# Side-chain replacements in a nanobody against a cystatin domain-containing protein

The target is a cystatin domain-containing protein: MAGGWNLKEISSKLPEDVEKGFKEVTQHLVGASYEPVLYAGSQVVAGFNYMIICKQILSDKDATEHLVKLVINVFNEKWSIVDIDEIV

The starting nanobody, numbered sequentially rather than by an antibody scheme: QVQLVESGGGVVQAGGSLRLSCAASGSTDGINRMAWYRQAPGNVRRLVAAINIINGAINYEDSVRGRFTISRDNAENTVSLQMNSLKPEDTAIYYCNVIIVEKPPRALYMSWGQGTQVTVSS

Structure prediction before any mutation:
Amino acid sequence: MAGGWNLKEISSKLPEDVEKGFKEVTQHLVGASYEPVLYAGSQVVAGFNYMIICKQILSDKDATEHLVKLVINVFNEKWSIVDIDEIV
Amino acid sequence: QVQLVESGGGVVQAGGSLRLSCAASGSTDGINRMAWYRQAPGNVRRLVAAINIINGAINYEDSVRGRFTISRDNAENTVSLQMNSLKPEDTAIYYCNVIIVEKPPRALYMSWGQGTQVTVSS
């Protein structure tokens, strides 16, 4: 079921459906905001995984920034976060 | 914070079975995903199996599909990994992992267990 990552559509802009899913799973988070920088690809799983490189901006006094890899999943039309990994 | 405690590891002959269990405690309301990872000597930690609490998706690494089963039980704060037809290449430290979105405030983070050793002898 889990295939390799399809990287043929790398882009600075998220596909429209992916953007909607990204906003759905991130827009109500507190403690940090997540700004998409790069759509890295997709993976066939139960549903689909999408890999998105994001700038994470913490809600601390210094507005600390990290670059993170975020993986989101859609299955049965429901979006969720399935991985987060700090790059820097 | 969420605390994770794994159990069920051990030494078993090839072809045998083990059942791993991971109990989550603390602020467990926000668990979105429960997973097992493993790390073989000299390798990076890799996903083995995951169960998505939000959408019900279950995913397995290809090498364990059909042999391992992830399941969630009682109060849905415990995740188990039934491991059948074990092979020497399954030897690793197995780690429980959760993705949490805490209800108030809605912070996103991961939590990891301490790991449990599985050793499969030929």

All structures and binding outcomes here are computed predictions, and none has been measured.

## A57Q

Ala57, in the binder's CDR2, rests against target Phe75, and this variant makes it glutamine. The replacement is predicted to weaken binding greatly, so the starting design remains the incumbent. No reliable model of the complex emerges, but a long polar side chain may fit poorly where a methyl group meets an aromatic ring.

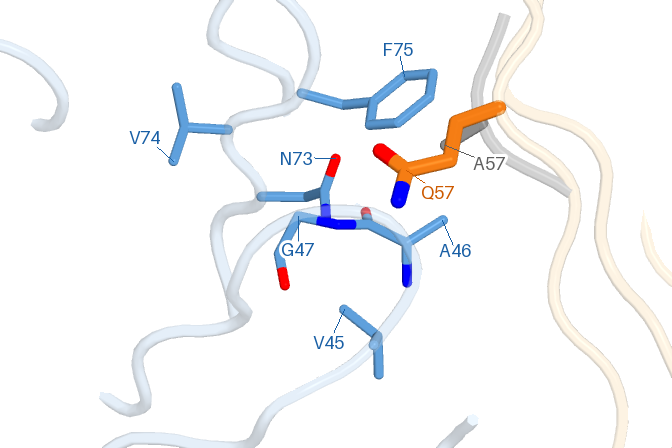
A57Q laid onto the earlier pose near target Val45, Ala46 and Phe75, with the old side chain gray, the new one orange and target residues blue. The close-ups each come from a single predicted structure, whose polar contacts are dashed; the discussion ignores those that don't recur across predictions.

## R33Y

Tyrosine replaces CDR1's Arg33, which lies against target Val82 and hydrogen-bonds to its backbone. Predicted binding weakens sharply, and arginine stays. The variant cannot be placed with confidence; a rigid ring probably cannot reproduce the way arginine reaches a backbone carbonyl.

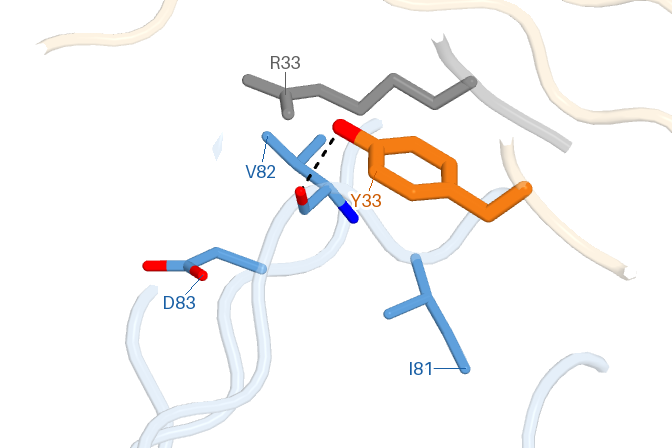
R33Y beside target Ile81, Val82 and Asp83.

## V101I

In CDR3, Val101 only grazes target Leu29, and isoleucine lengthens it by one carbon. This is predicted to strengthen binding, and the variant becomes the incumbent. Ile101 now packs against that leucine, suggesting that the extra carbon closes a small hydrophobic gap.

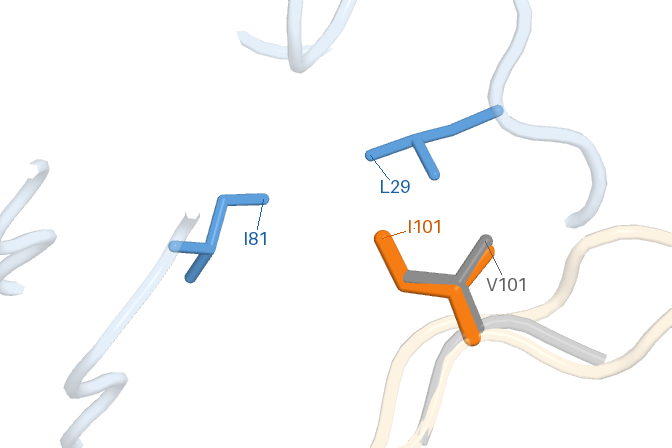
V101I with target Leu29 and Ile81.

## I54G and I99L

CDR2's Ile54, which touches target Ser80, becomes glycine, while CDR3's Ile99, lying on target Val82 and Asp83, becomes leucine. Together they are predicted to weaken binding severely, and neither is kept. There is no trustworthy pose to inspect. Glycine removes packing surface and may loosen the loop, but this variant cannot separate the two effects.

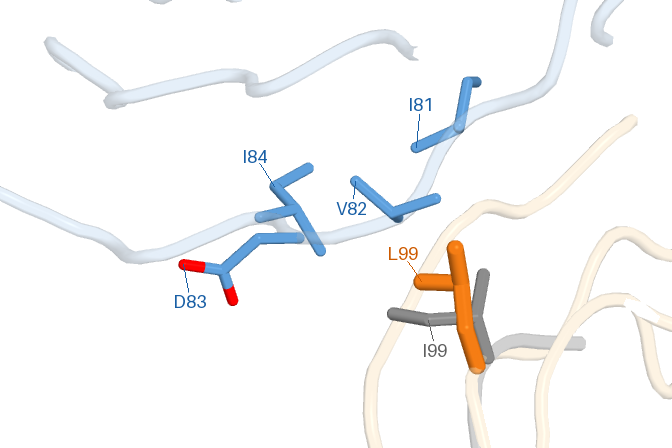
I99L laid onto the earlier pose, alongside target Ile81 to Ile84.

## M110K

Met110 of CDR3 leans on target Asp83 and Ile84. Replacing it with lysine is predicted to strengthen binding, so M110K joins V101I in the incumbent. Lys110 forms salt bridges with target Asp83 and Asp85 and a hydrogen bond to the backbone of Ile84. Lysine keeps a long, flexible stem like methionine's, and its positive tip likely suits this acidic stretch of strand better.

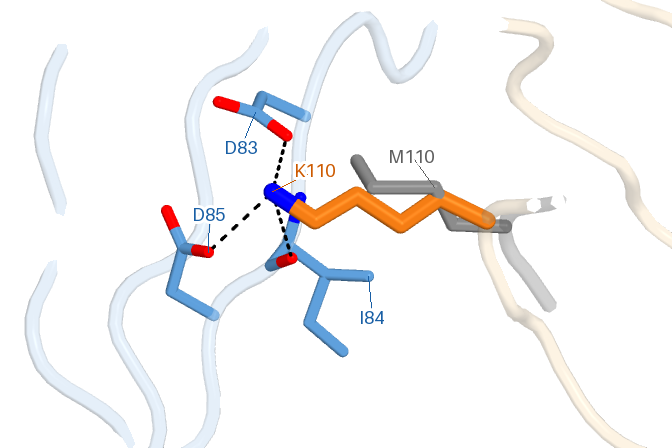
M110K next to target Asp83, Ile84 and Asp85.

## I99L and I100L

Two adjacent CDR3 isoleucines become leucine: Ile99, which in the incumbent covers target Ile81, Val82 and Asp83, and Ile100, which has no consistent partner. The pair is predicted to weaken binding, and the incumbent stands. Leu99 covers the same three residues, Leu100 still lacks a partner, and binder Ala57 picks up target Ala46. These contacts do not explain the loss.

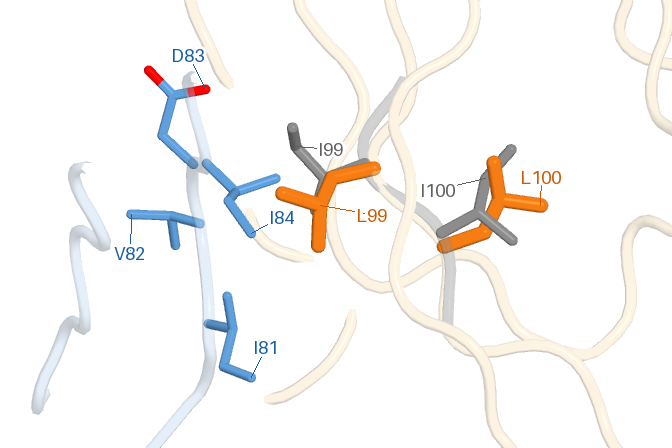
I99L and I100L with target Ile81 to Ile84.

## I99L and L108P

Leucine again replaces binder Ile99 over target Ile81 to Asp83, while proline replaces CDR3's Leu108, which touches target Ile81 and Ile84. Modelled binding strengthens, and both replacements enter the incumbent.

Leu99 keeps the same partners, while Pro108 adds target Leu29 to the two isoleucines. Binder Ile101 shifts from target Leu29 to Ile81, and binder Pro105 gains a backbone-to-backbone hydrogen bond with target Val30. Proline may hold the loop in a shape that fits this hydrophobic patch, though neither replacement is tested alone.

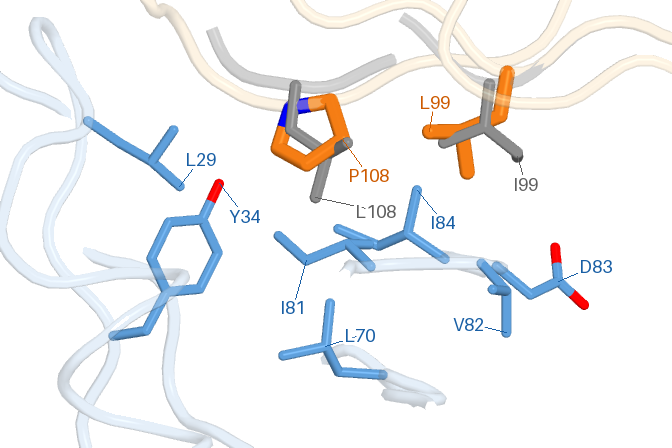
L108P and I99L among target Leu29, Tyr34 and Ile81 to Ile84.

## N52L and A107P

This variant puts leucine at CDR2's Asn52, a hydrogen-bond partner of target Ser80, and proline at CDR3's Ala107, which brushes target Val30, Ala32, Tyr34 and Gln56. It is predicted to weaken binding and is set aside.

Leu52 lies against target Asn73, Ser80 and Val82, and Pro107 against target Gly31 and Leu58. Binder Arg33 and Tyr37 engage target Asp83, but binder Asn55 loses target Phe75, and binder Leu99 loses target Val82 and Asp83. The new packing may not repay the lost hydrogen bond and the disturbance around it.

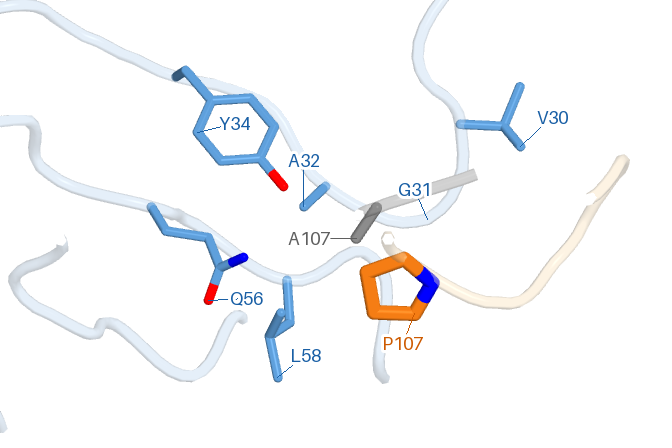
A107P near target Val30, Gly31, Tyr34 and Leu58.

## N52L

Here leucine replaces binder Asn52 alone, removing the amide that bonds to target Ser80. Predicted binding again weakens, so asparagine stays. Leu52 contacts target Asn73 and Val82, and the new bonds to target Asp83 recur, but binder Ile54, Leu99 and Ile101 each lose a packing contact. A polar partner for the serine hydroxyl seems preferable in this setting.

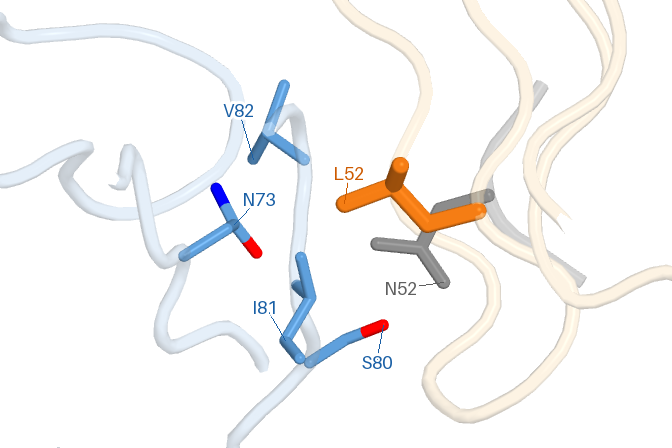
N52L beside target Asn73, Ser80 and Val82.

## N52L and P104R

The same replacement of binder Asn52, opposite target Ser80, now comes with arginine at Pro104, a CDR3 residue with no lasting target contact. Predicted binding is about unchanged, and the incumbent holds. Leu52 meets target Asn73, Ser80 and Val82, while Arg104 merely skims target Val30. Arginine appears to offset the cost of leucine, though the contacts do not show how, so the bond to the serine looks useful without being essential.

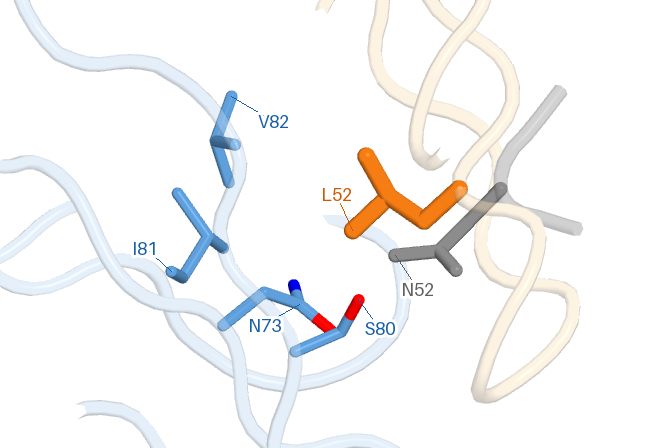
N52L with target Asn73 and Ser80 to Val82.

## R106P

Arg106 of CDR3, in glancing contact with target Leu29 and Val30, becomes proline. The change is predicted to weaken binding markedly and is dropped. Pro106 has no stable partner. Binder Pro105 loses its backbone bond to target Val30, and binder Leu99 and Pro108 lose target Asp83 and Ile81, respectively. Proline lacks an amide hydrogen and restricts the backbone, so it may distort the loop here.

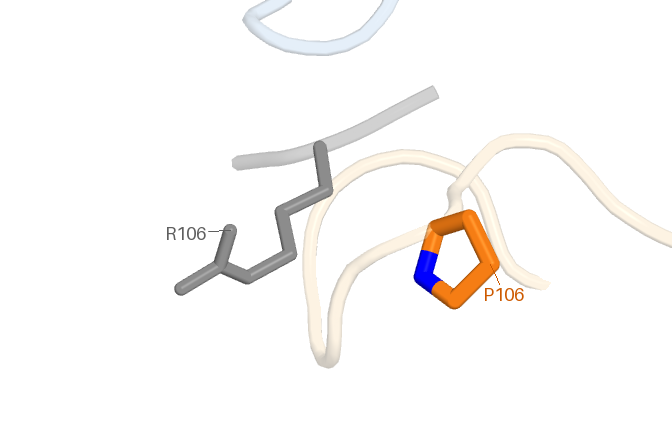
R106P, with the old binder laid onto the new pose.

## A107P

Proline now replaces binder Ala107 alone, where it lightly touches target Val30, Ala32, Tyr34 and Gln56. Binding is predicted to weaken greatly, a larger loss than when N52L accompanies it, and alanine stays. Pro107 makes only faint contacts, and the same three interactions disappear as with R106P. An unfavorable loop shape is again plausible, although the milder result with N52L is unexplained.

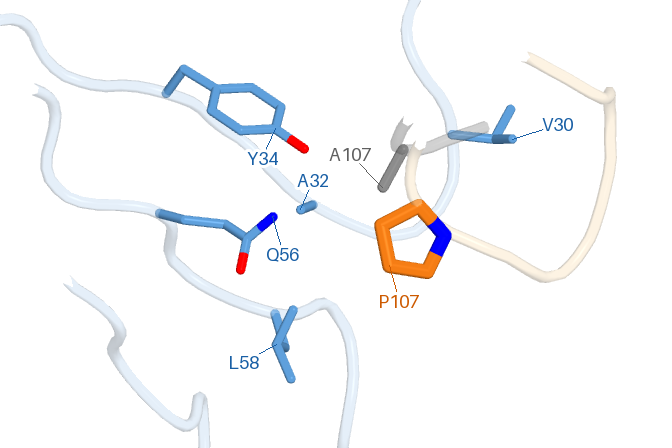
A107P among target Val30, Ala32, Tyr34, Gln56 and Leu58.

## N55H

CDR2's Asn55 hydrogen-bonds to target Asn73 and the backbone of Lys78, and rests on Phe75 and Lys78. Histidine in its place is predicted to weaken binding, leaving the incumbent as it is. His55 preserves all of these except the backbone bond, and binder Lys110 also loses its bond to the backbone of target Ile84. The compact amide probably serves two hydrogen-bond partners in a way the ring cannot.

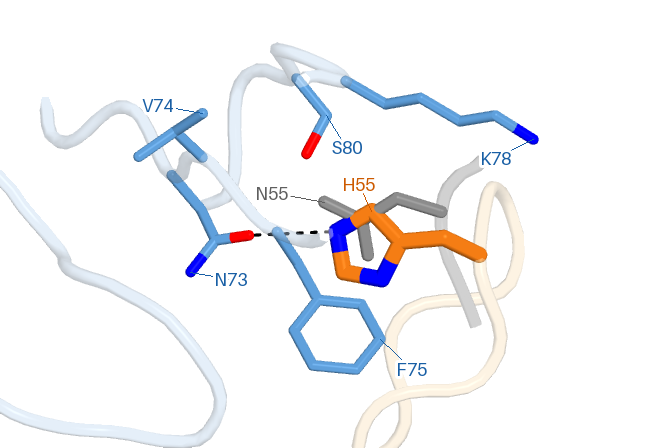
N55H with target Asn73, Phe75 and Lys78.

## P104R

Binder Pro104, which has no regular contact with the target, becomes arginine on its own. Computed binding hardly moves, and the incumbent is retained. Arg104 just reaches target Val30 and Gly31, consistent with a tolerant position at the rim. The three interactions lost with R106P and A107P vanish here too, so their loss alone cannot explain those large penalties.

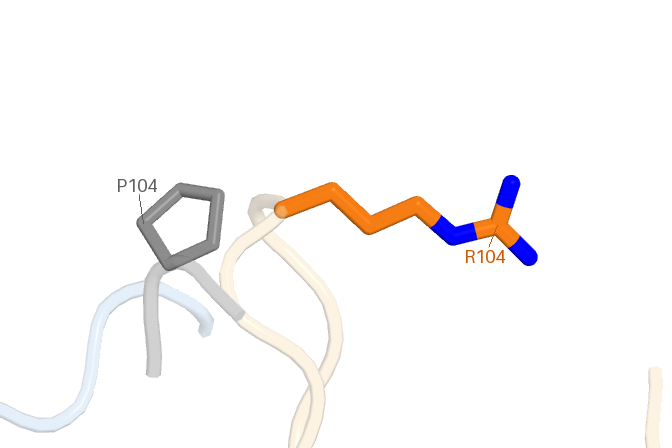
P104R, with the old binder superimposed on the new pose.

## A57I

Isoleucine replaces binder Ala57 against target Phe75. The variant is predicted to weaken binding and is not carried forward. Ile57 reaches target Val45 and Ala46 as well as Phe75, but nearby binder Asn55 loses its bond to the backbone of target Lys78, and binder Asn59 loses target Val45. The added bulk seems to gain contacts at its neighbors' expense, and a lack of room would fit the glutamine result too.

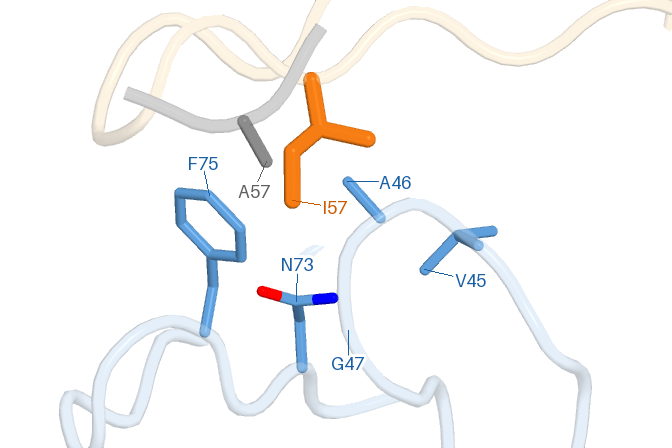
A57I against target Val45, Ala46 and Phe75.

## A57I and P105Y

Binder Ala57, on target Phe75, again becomes isoleucine, and tyrosine replaces CDR3's Pro105, whose backbone bonds to that of target Val30. Predicted binding weakens steeply, so the incumbent remains. The complex has no dependable model. Since A57I alone costs less, tyrosine likely adds to the damage, perhaps by changing the turn that presents the backbone to the target.

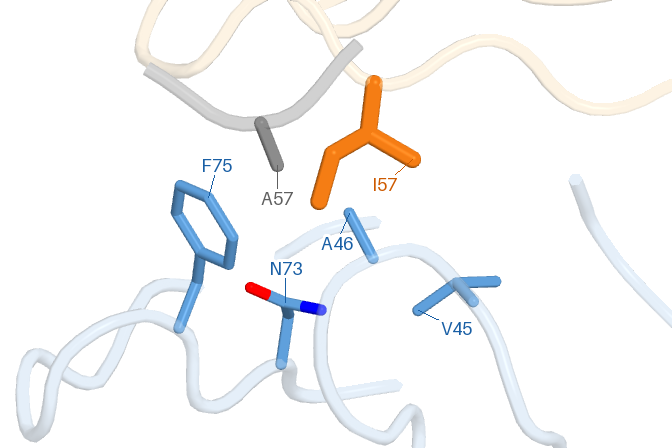
A57I near target Val45, Ala46, Asn73 and Phe75.

## L99E

Binder Leu99 spans target Ile81, Val82 and Asp83, and this variant makes it glutamate. The replacement is predicted to weaken binding drastically, and leucine is kept. No convincing pose is found, but a carboxylate here would probably be partly buried against nonpolar groups and repelled by the aspartate.

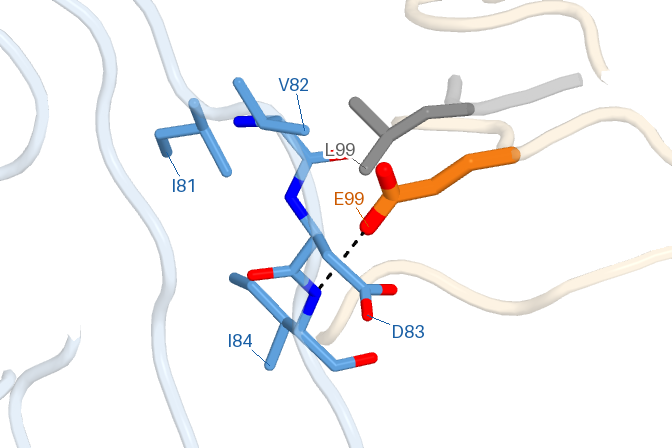
L99E alongside target Ile81 to Ile84.

## P108Y

Tyrosine replaces binder Pro108, which nestles among target Leu29, Ile81 and Ile84. Modelled binding becomes far weaker, and proline stays. Of those three partners Tyr108 keeps only Ile84, adding a hydrogen bond to the backbone of target Glu86, while binder Pro105 loses its bond to target Val30. The large ring apparently fits the patch poorly and displaces the loop.

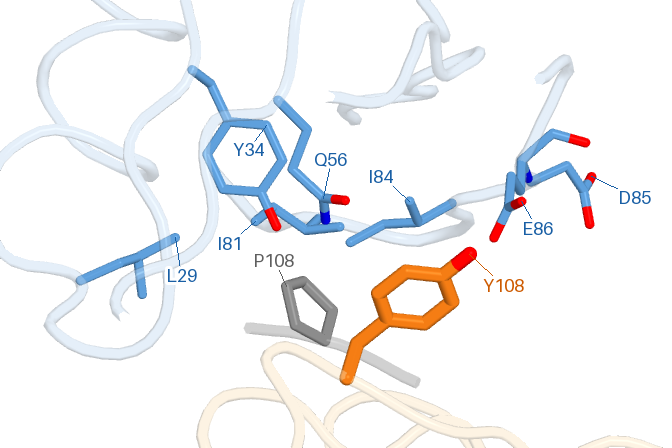
P108Y with target Leu29, Ile81, Ile84 and Glu86.

## The resulting design and what the target favors

The best design carries I99L, V101I, L108P and M110K, and is predicted to bind far more strongly than the starting nanobody, with a confidently modelled interface.

Its sequence is: QVQLVESGGGVVQAGGSLRLSCAASGSTDGINRMAWYRQAPGNVRRLVAAINIINGAINYEDSVRGRFTISRDNAENTVSLQMNSLKPEDTAIYYCNVLIIEKPPRAPYKSWGQGTQVTVSS

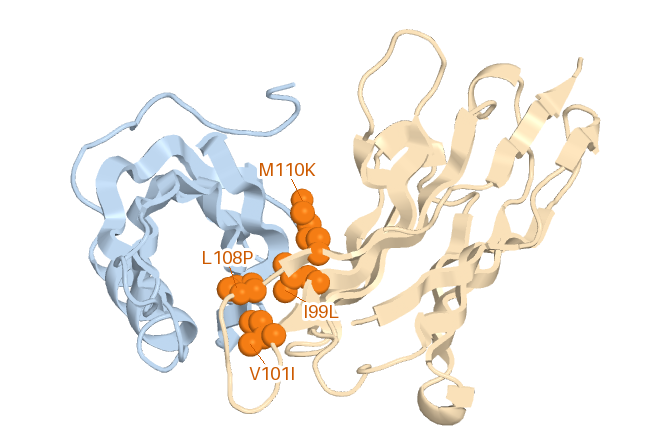
The whole final complex, with the target pale blue, the binder pale orange and side chains that differ from the start as orange spheres.

The predictions favor a CDR3 that matches both the nonpolar and the acidic parts of the target strand from Ile81 to Asp85. Binder Leu99, Ile101 and Pro108 supply aliphatic packing around target Ile81, with Pro108 also reaching target Leu29 and Ile84. Binder Lys110 supplies a positive charge for the two aspartates, and the backbone of binder Pro105 pairs with target Val30.

In the other loops, the predictions favor the original binder residues: arginine at 33 for the backbone of target Val82, compact amides at 52 and 55 for target Ser80, Asn73 and Lys78, and a small side chain at 57 against target Phe75. Binder Ile54 and Asn59 add contacts, though neither is varied alone, and position 104 tolerates arginine.

They disfavor bulk at binder position 57, negative charge at 99, tyrosine at 33, 108 and probably 105, and proline at 106 or 107. Extra contacts appear to help when they fill a gap or meet a complementary charge, and to be a poor trade when they displace existing hydrogen bonds.